How does a nanobody grip a helical surface where aromatic and aliphatic side chains lie among glutamates and arginines? It has to cover the greasy patches while leaving every charge a partner or a path to water. The target here is a helix-turn-helix domain protein from Bacteroidales. All structures and changes in binding are predictions, not measurements.

Target sequence: MYTEEQYRYALARVEALLPRMEDETMSAPEEQELAIMSDVVASYEEEHYPLESLTLGELISYALKEQGKSQAELARELGISPSRVSDFVNDKSEPSLSLAGRICQALGLSAELVLGCATPTYA

Starting nanobody: EVQLVESGGGLVQPGRSLTLSCAASGFTFSDGGMGWYRQAPGKQRELVAAIFGGATIYADSVKGRFTISRDNAKNSIYLQMNSLRPEDTALYYCAATEDAGSPDYYWGQGTQVTVSS

Predicted complex (target, then binder):
């Protein structure tokens, strides 16, 4: 568990050291600090900014709740059955690329966020 | 001119404790961080602990055993090392950055810690 102060410091250190990684001029102390501070950044972001770790279904559910919109309303907007929307929300299937674009429009989500969603585990 | 002076190293038996000290001059602990690095024979210098403002960060290998602290009035940091192991044997360096955005370190001369039977 990291504080915001730890996060801001770690992020500043990562940004300061990153050009040396890109240039392959990083010293051993710099490599060790970068590894530790990168872990701090990743841990803090996973805890406080979880949207980019969500599956597509989780993201849709979050956006519906934020907007006060039902799955049935989304289904009507998309012109598909409520059961298909439920399948997407529960990660039982994936929409086509075309339908994913329409979901972005309906929910005001960026394509970058939707494409960045975690891959669900299909059993 | 930034100067860092370490002290407190020595030869100790496994399981014992030591406290390292680092006195800084020409540096204020307002915009930068300070910390401890160590270099074992044949190994690369590695971060042990860092302190910035009220925040502390530790390498996994020392968590729960080592504690970094500071005394702003003395412009000094300390490393309390408990439950010492032979693998903690190293030359310990105090390090500082001018500010969080500076990639460069100021280094002390190092203080030797040897953990052996």
């Amino acid at each position: 568990m990291y504080t915001e102060e730890q996060y801001r410091y770690a992020l500043a250190r990562v940004e300061a050291l990153l050009p040396r990684m890109e240039d392959e001029t990083m010293s051993a102390p710099e490599e060790q600090e970068l590894a530790i501070m990168s872990d701090v950044v990743a841990s803090y972001e996973e805890e406080h900014y979880p949207l980019e770790s969500l599956t597509l279904g989780e993201l849709i559910s979050y956006a519906l709740k934020e907007q006060g919109k039902s799955q049935a309303e989304l289904a009507r907007e998309l012109g598909i059955s409520p059961s298909r929307v439920s399948d997407f929300v529960n990660d039982k299937s994936e929409p086509s690329l075309s339908l994913a674009g329409r979901i972005c429009q309906a929910l005001g989500l960026s394509a970058e966020l939707v494409l960045g969603c975690a891959t669900p585990t299909y059993a | 001119e930034v100067q860092l002076v370490e002290s407190g190293g020595g030869l100790v038996q496994p399981g014992r404790s030591l406290t390292l000290s680092c006195a800084a001059s020409g540096f204020t602990f307002s915009d930068g961080g300070m910390g401890w690095y160590r270099q074992a024979p044949g190994k690369q210098r590695e971060l042990v602990a860092a302190i910035f403002g009220g925040a502390t960060i530790y390498a996994d290998s020392v968590k729960g055993r080592f504690t970094i602290s500071r005394d702003n009035a003395k412009n000094s940091i300390y490393l309390q090392m408990n439950s010492l192991r032979p693998e903690d044997t190293a030359l310990y360096y105090c390090a500082a950055t001018e500010d969080a955005g500076s990639p460069d370190y100021y280094w002390g001369q190092g203080t030797q810690v040897t953990v052996s039977s």

Residues are numbered sequentially along each chain. Each variant is built on, and compared with, the template, meaning the best design so far.

The first variant carries A100E and D104Y in CDR3. Binder A100 rests against target Y9 and makes a backbone hydrogen bond to target R13, while binder D104 forms a salt bridge with target R20 but lies near the like charge of target E30. In this mutant, predicted binding is preserved. Its placement is uncertain, so we cannot tell whether losing the salt bridge is offset by easing the repulsion. The template stays.

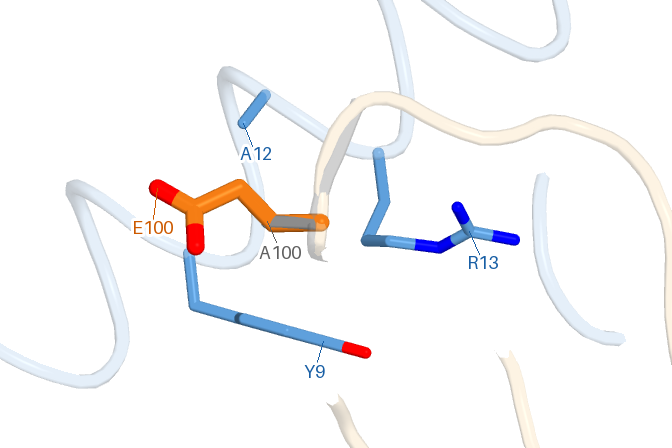
A100E is shown with the old side chain in gray, the new one in orange, and target Y9, A12 and R13 in blue. Dashes in these pictures mark polar contacts in a single prediction; the text counts only contacts that most of the models share.

D99W and A100Q change the same alanine and its neighbor, which only grazes target R13. If they are engineered into the binder, the target should find it an essentially unchanged partner. W99 lies against target Y9 and A12, and nearby binder residues gain hydrogen bonds, but Q100 makes no lasting contact and binder S102 and P103 release target R13 and R20. Gains and losses plausibly cancel, and neither mutation is kept.

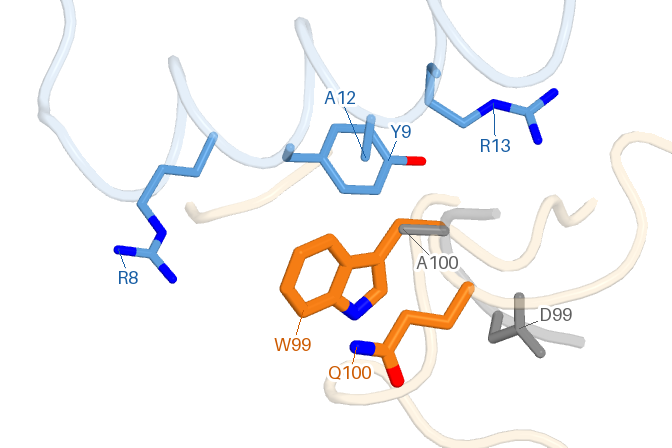
D99W and A100Q appear with target R8, Y9, A12 and R13.

A55T and A100F enlarge the alanines that touch target Q6 and Y9, respectively. Basically, the pair pushes predicted binding downward and is dropped. Crowding is possible, but the modelled complex is too uncertain to show it.

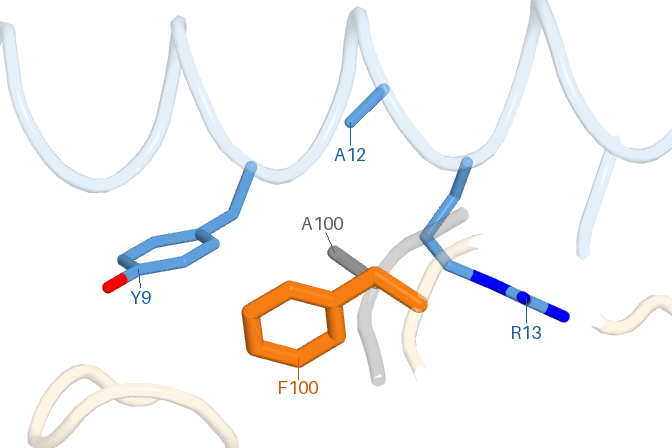
A100F appears with target Y9, A12 and R13.

A55Q revisits the CDR2 position beside target Q6, and S102E replaces a serine with a backbone hydrogen bond to target R13. In silico, they should not appreciably alter affinity. Q55 hydrogen-bonds to target T3 and E5, E102 keeps the backbone bond, and binder Y37 gains a bond to target E33. Exposed hydrogen bonds compete with water, which may be why these bring no benefit. The template is unchanged.

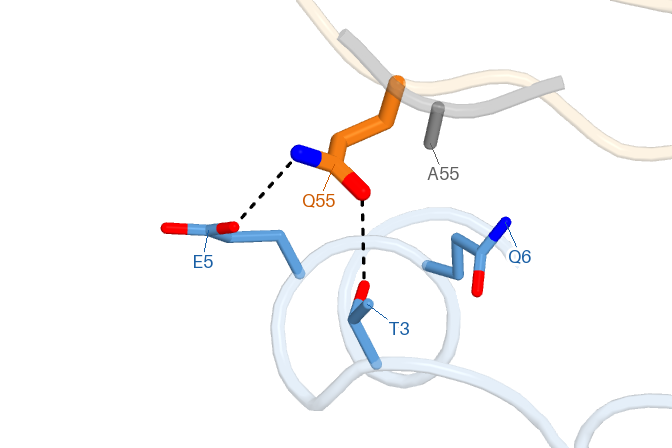
A55Q appears with target T3, E5 and Q6.

Next come P103M and Y105F. Binder P103 leans on target R20, while binder Y105 covers target P29 and E30 and hydrogen-bonds to target E33. One would expect this variant to bind more weakly than the template, so it is set aside. Its geometry is unresolved. Phenylalanine lacks the hydroxyl needed for that hydrogen bond, though replacing the rigid proline could also matter.

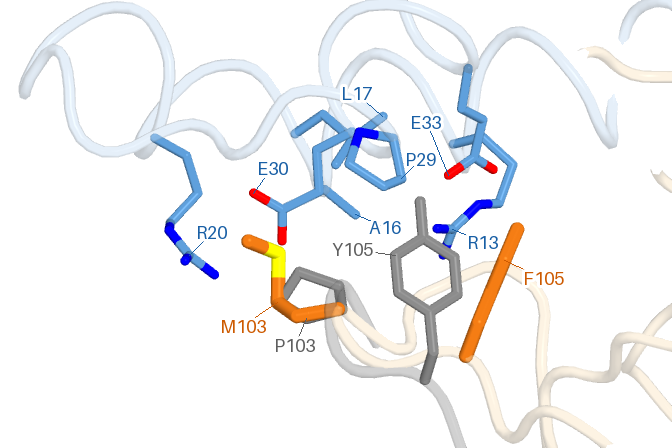
P103M and Y105F appear with target residues including R20, P29, E30 and E33.

A100E now joins Y105P, altering the alanine by target Y9 and the tyrosine bonded to target E33. There is reason to expect that they make binding weaker, and the template stands. No reliable contacts emerge. Since A100E was tolerated alongside D104Y, suspicion leans toward the proline, which removes both the aromatic ring and its hydroxyl.

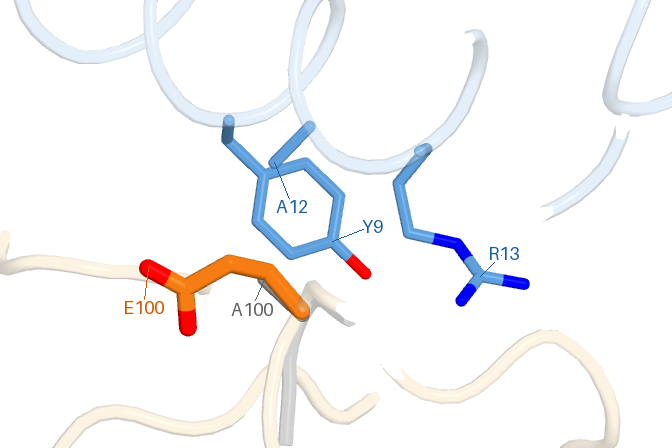
A100E in this variant is drawn beside target Y9, A12 and R13.

F52R and Y105H replace the CDR2 ring lying on target Y9 and the CDR3 ring lying on target P29 and E30. Predicted binding is diminished in this mutant, which is discarded. Its arrangement is unclear, but either mutation could weaken useful aromatic packing.

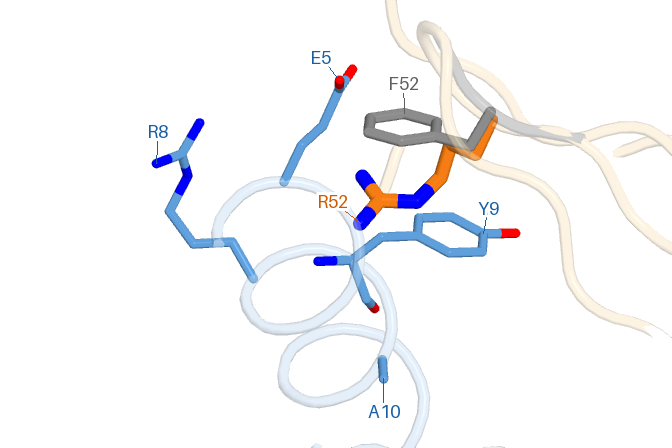
F52R, laid onto the earlier design's pose, appears with target E5, R8, Y9 and A10.

A100M and P103W put larger side chains where the binder meets target Y9 and R20. With these engineered in, the target is predicted to find the binder a looser partner, and neither is kept. The loop may accommodate the bulk poorly, although no dependable structure supports that guess.

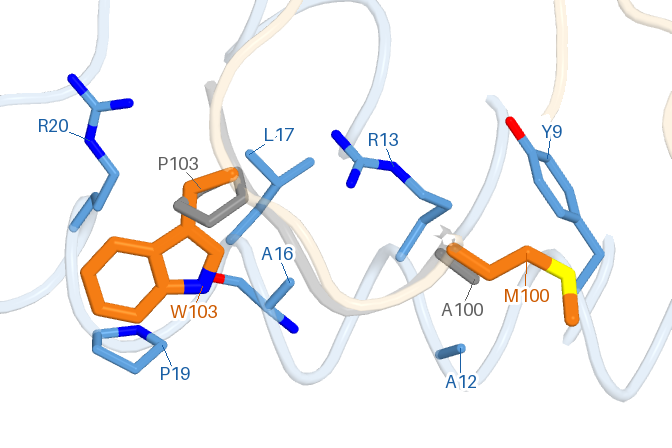
A100M and P103W appear with target residues including Y9, R13, A16 and R20.

S102G and P103G strip the side chains from the residues touching target R13 and R20. The pair moves predicted binding essentially nowhere, leaving the template in place. The new contacts are uncertain, but the result suggests that neither side chain is indispensable.

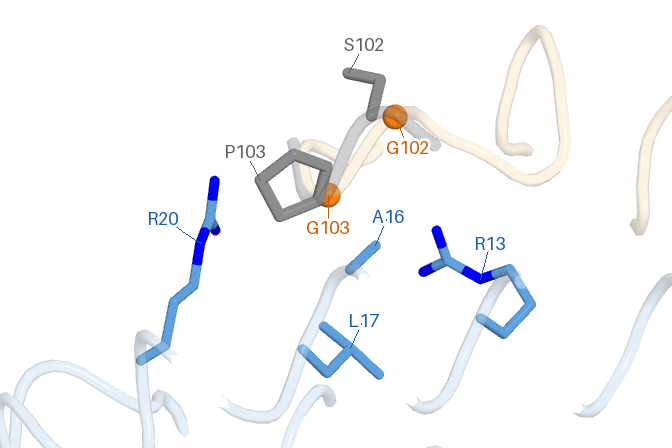
S102G and P103G appear with target R13, A16, L17 and R20.

D99T and A100P replace the aspartate that brushes target R13 and the alanine that engages target Y9 and R13. In silico, they should raise affinity. P100 retains the alanine's contacts, and T99 remains peripheral. Elsewhere, binder R45 and G53 gain backbone hydrogen bonds to target Q32 and Q6, respectively, and binder Y105 settles against target E33. Proline may hold CDR3 in a favorable shape, though its contribution cannot be separated from the threonine's. This variant becomes the template.

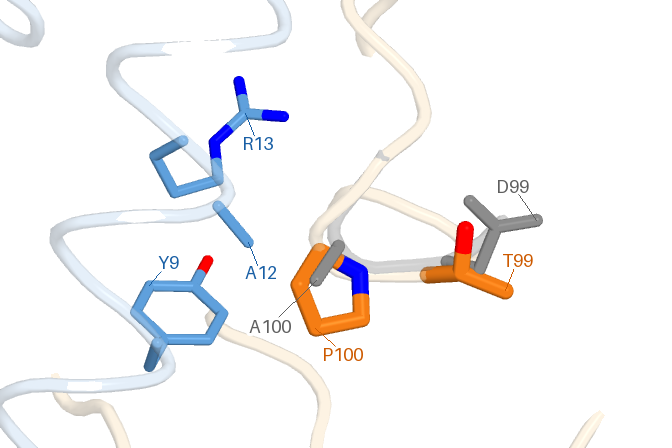
D99T and A100P appear with target Y9, A12 and R13.

F52Y and T56A both fall in CDR2. In the current template, binder F52 touches target Q6, Y9 and M37, while binder T56 has no persistent partner. One would expect this variant to bind far more tightly. Y52 rests against target Y9, and A56 makes a backbone hydrogen bond to target Q6. Binder Y37 and Q44 gain hydrogen bonds to target E33 and Q32, while backbone bonds to target Y9 and Q32 disappear. A more polar ring and a smaller neighbor may together let the whole binding face seat better. Both mutations enter the template.

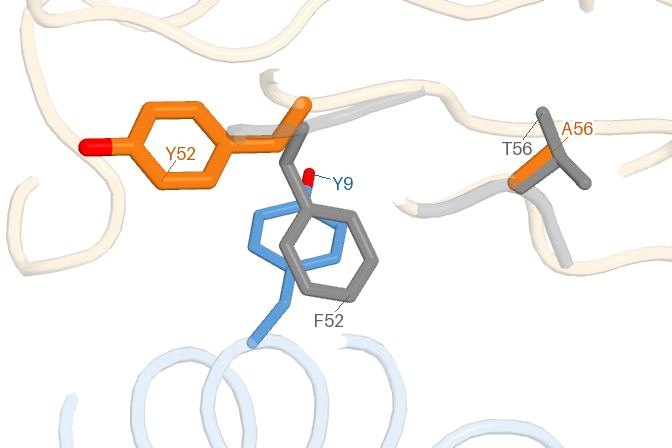
F52Y and T56A appear with target Y9, with the old binder laid onto the new pose.

Y52F removes the hydroxyl from the ring on target Y9, and T99G removes a side chain that skims target R13. There is reason to expect that they make binding much weaker, so neither is adopted. F52 again touches target Q6, Y9 and M37, and binder Y37 and Q44 lose their hydrogen bonds to the target. This reversal suggests that tyrosine helps seat the binder, although glycine may also loosen CDR3.

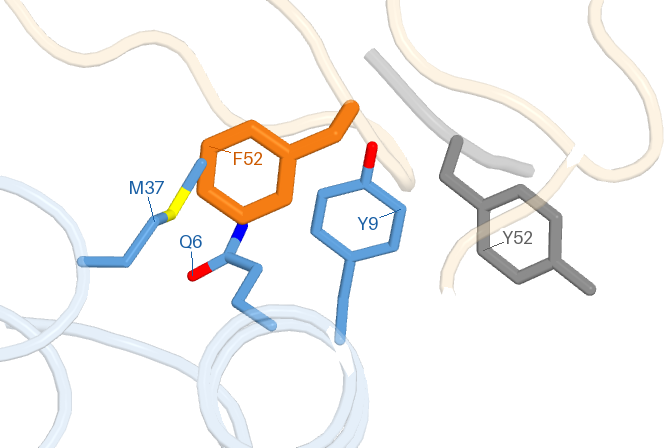
Y52F appears with target Q6, Y9 and M37.

Y52F is next paired with G101L, changing the ring on target Y9 and a glycine in faint contact with target A16. This mutant shows diminished binding in the prediction and is not kept. F52 stays on target Y9, and L101 reaches target A12 and E15. The added packing does not explain the decline; the missing hydroxyl or the loss of glycine's backbone freedom might.

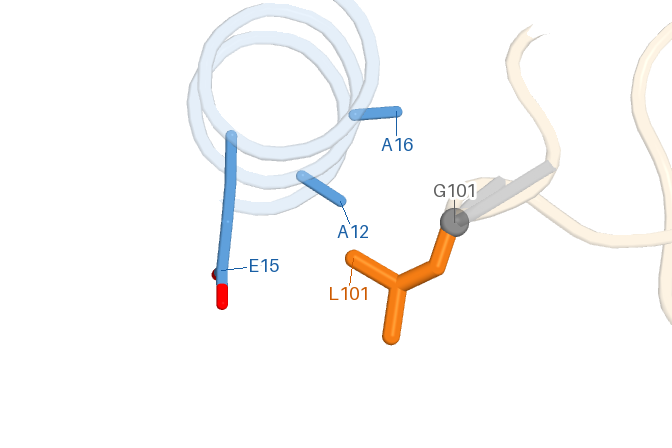
G101L appears with target A12, E15 and A16.

G32A changes a CDR1 glycine with no regular target contact, and A59S a CDR2 alanine at the edge of target I36. If both are engineered in, the target should find the binder a tighter partner. Neither residue gains a contact. Binder D104 is no longer close to target E30, while binder Q44 loses its hydrogen bond to target Q32. Reduced repulsion or a stiffer CDR1 could help, but the contacts give no clear explanation. This variant becomes the template.

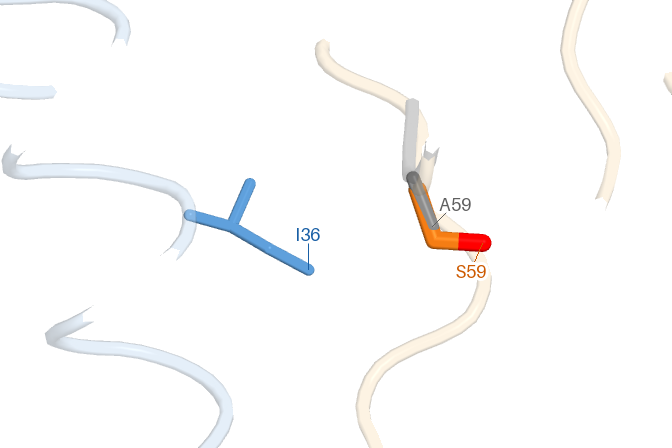
A59S appears with target I36.

G33E and Y52R put charges at binder positions that touch target Y9, the glycine lightly and the tyrosine closely. Basically, they push predicted binding sharply downward, and the template stays. Both new side chains contact target Y9, and the glutamate forms a salt bridge with target R13. However, the binder shifts: its P100 loses hold of target Y9 and R13, and its I57 leaves target Q6. The salt bridge apparently cannot repay that disruption.

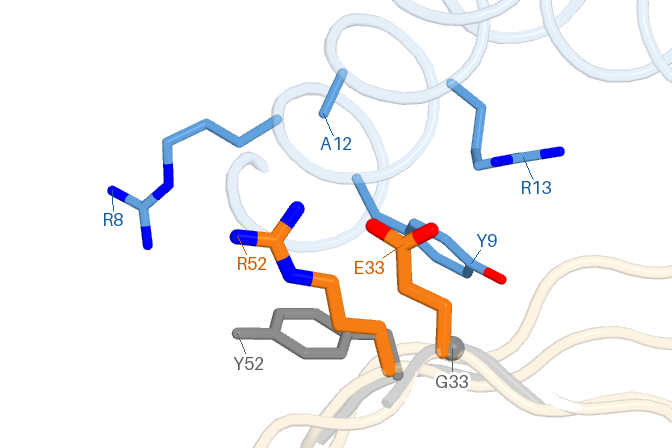
Binder mutations G33E and Y52R appear with target R8, Y9, A12 and R13.

M34Y and Y52M exchange a methionine that scarcely reaches target Y9 and the tyrosine resting against it. In silico, the exchange should lower affinity, so it is not retained. M52 still contacts target Y9, as binder I57 now does, while Y34 remains marginal and binder D104 again approaches target E30. A flexible chain may be a poor substitute for the tyrosine ring, though M34Y could share the blame.

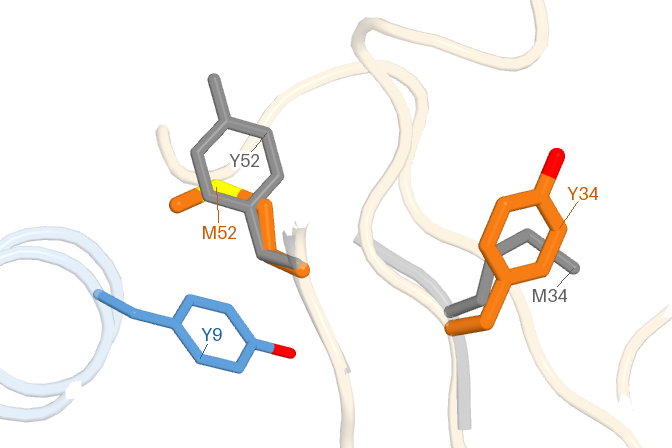
M34Y and Y52M appear with target Y9.

The best design overall carries G32A, F52Y, T56A, A59S, D99T and A100P. It is predicted to bind far better than the start, and its interface is modelled with confidence.

Final sequence: EVQLVESGGGLVQPGRSLTLSCAASGFTFSDAGMGWYRQAPGKQRELVAAIYGGAAIYSDSVKGRFTISRDNAKNSIYLQMNSLRPEDTALYYCAATETPGSPDYYWGQGTQVTVSS

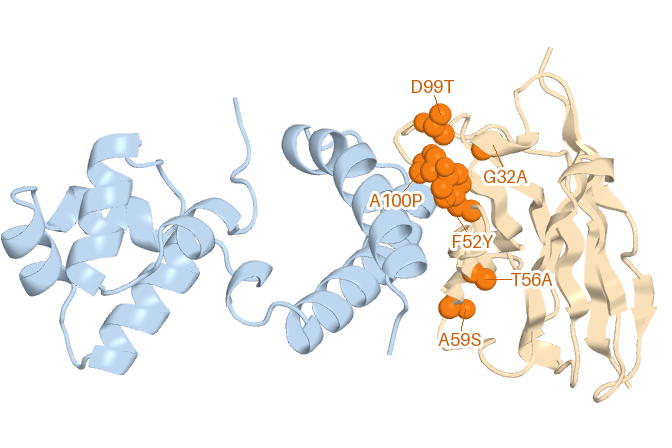
The final complex shows the target in pale blue, the binder in pale orange, and side chains that differ from the start as orange spheres.

For this target, the predictions favor surrounding its Y9 with a tyrosine at binder position 52, a proline at 100 and a small alanine at 50. Nearby, binder A56 offers a backbone hydrogen bond to target Q6, and the aliphatic I57 covers target M37 and V40. Binder A32, S59 and T99 belong to the favored combination despite little direct contact. Because mutations came in pairs, none has an individually established benefit.

Across the rest of the site, the favored design gives the target's charges suitable partners: hydroxyls from binder Y37 and Y105 for target E33, an aspartate at 104 for target R20, and CDR3 backbone for target R13. Framework L47 and W107 supply hydrophobic cover for target I36 and P29. The predictions disfavor variants that replace binder Y52 or Y105, or that put large hydrophobic side chains at 100 or 103, and they give no reason to add a salt bridge at the expense of the packing around target Y9.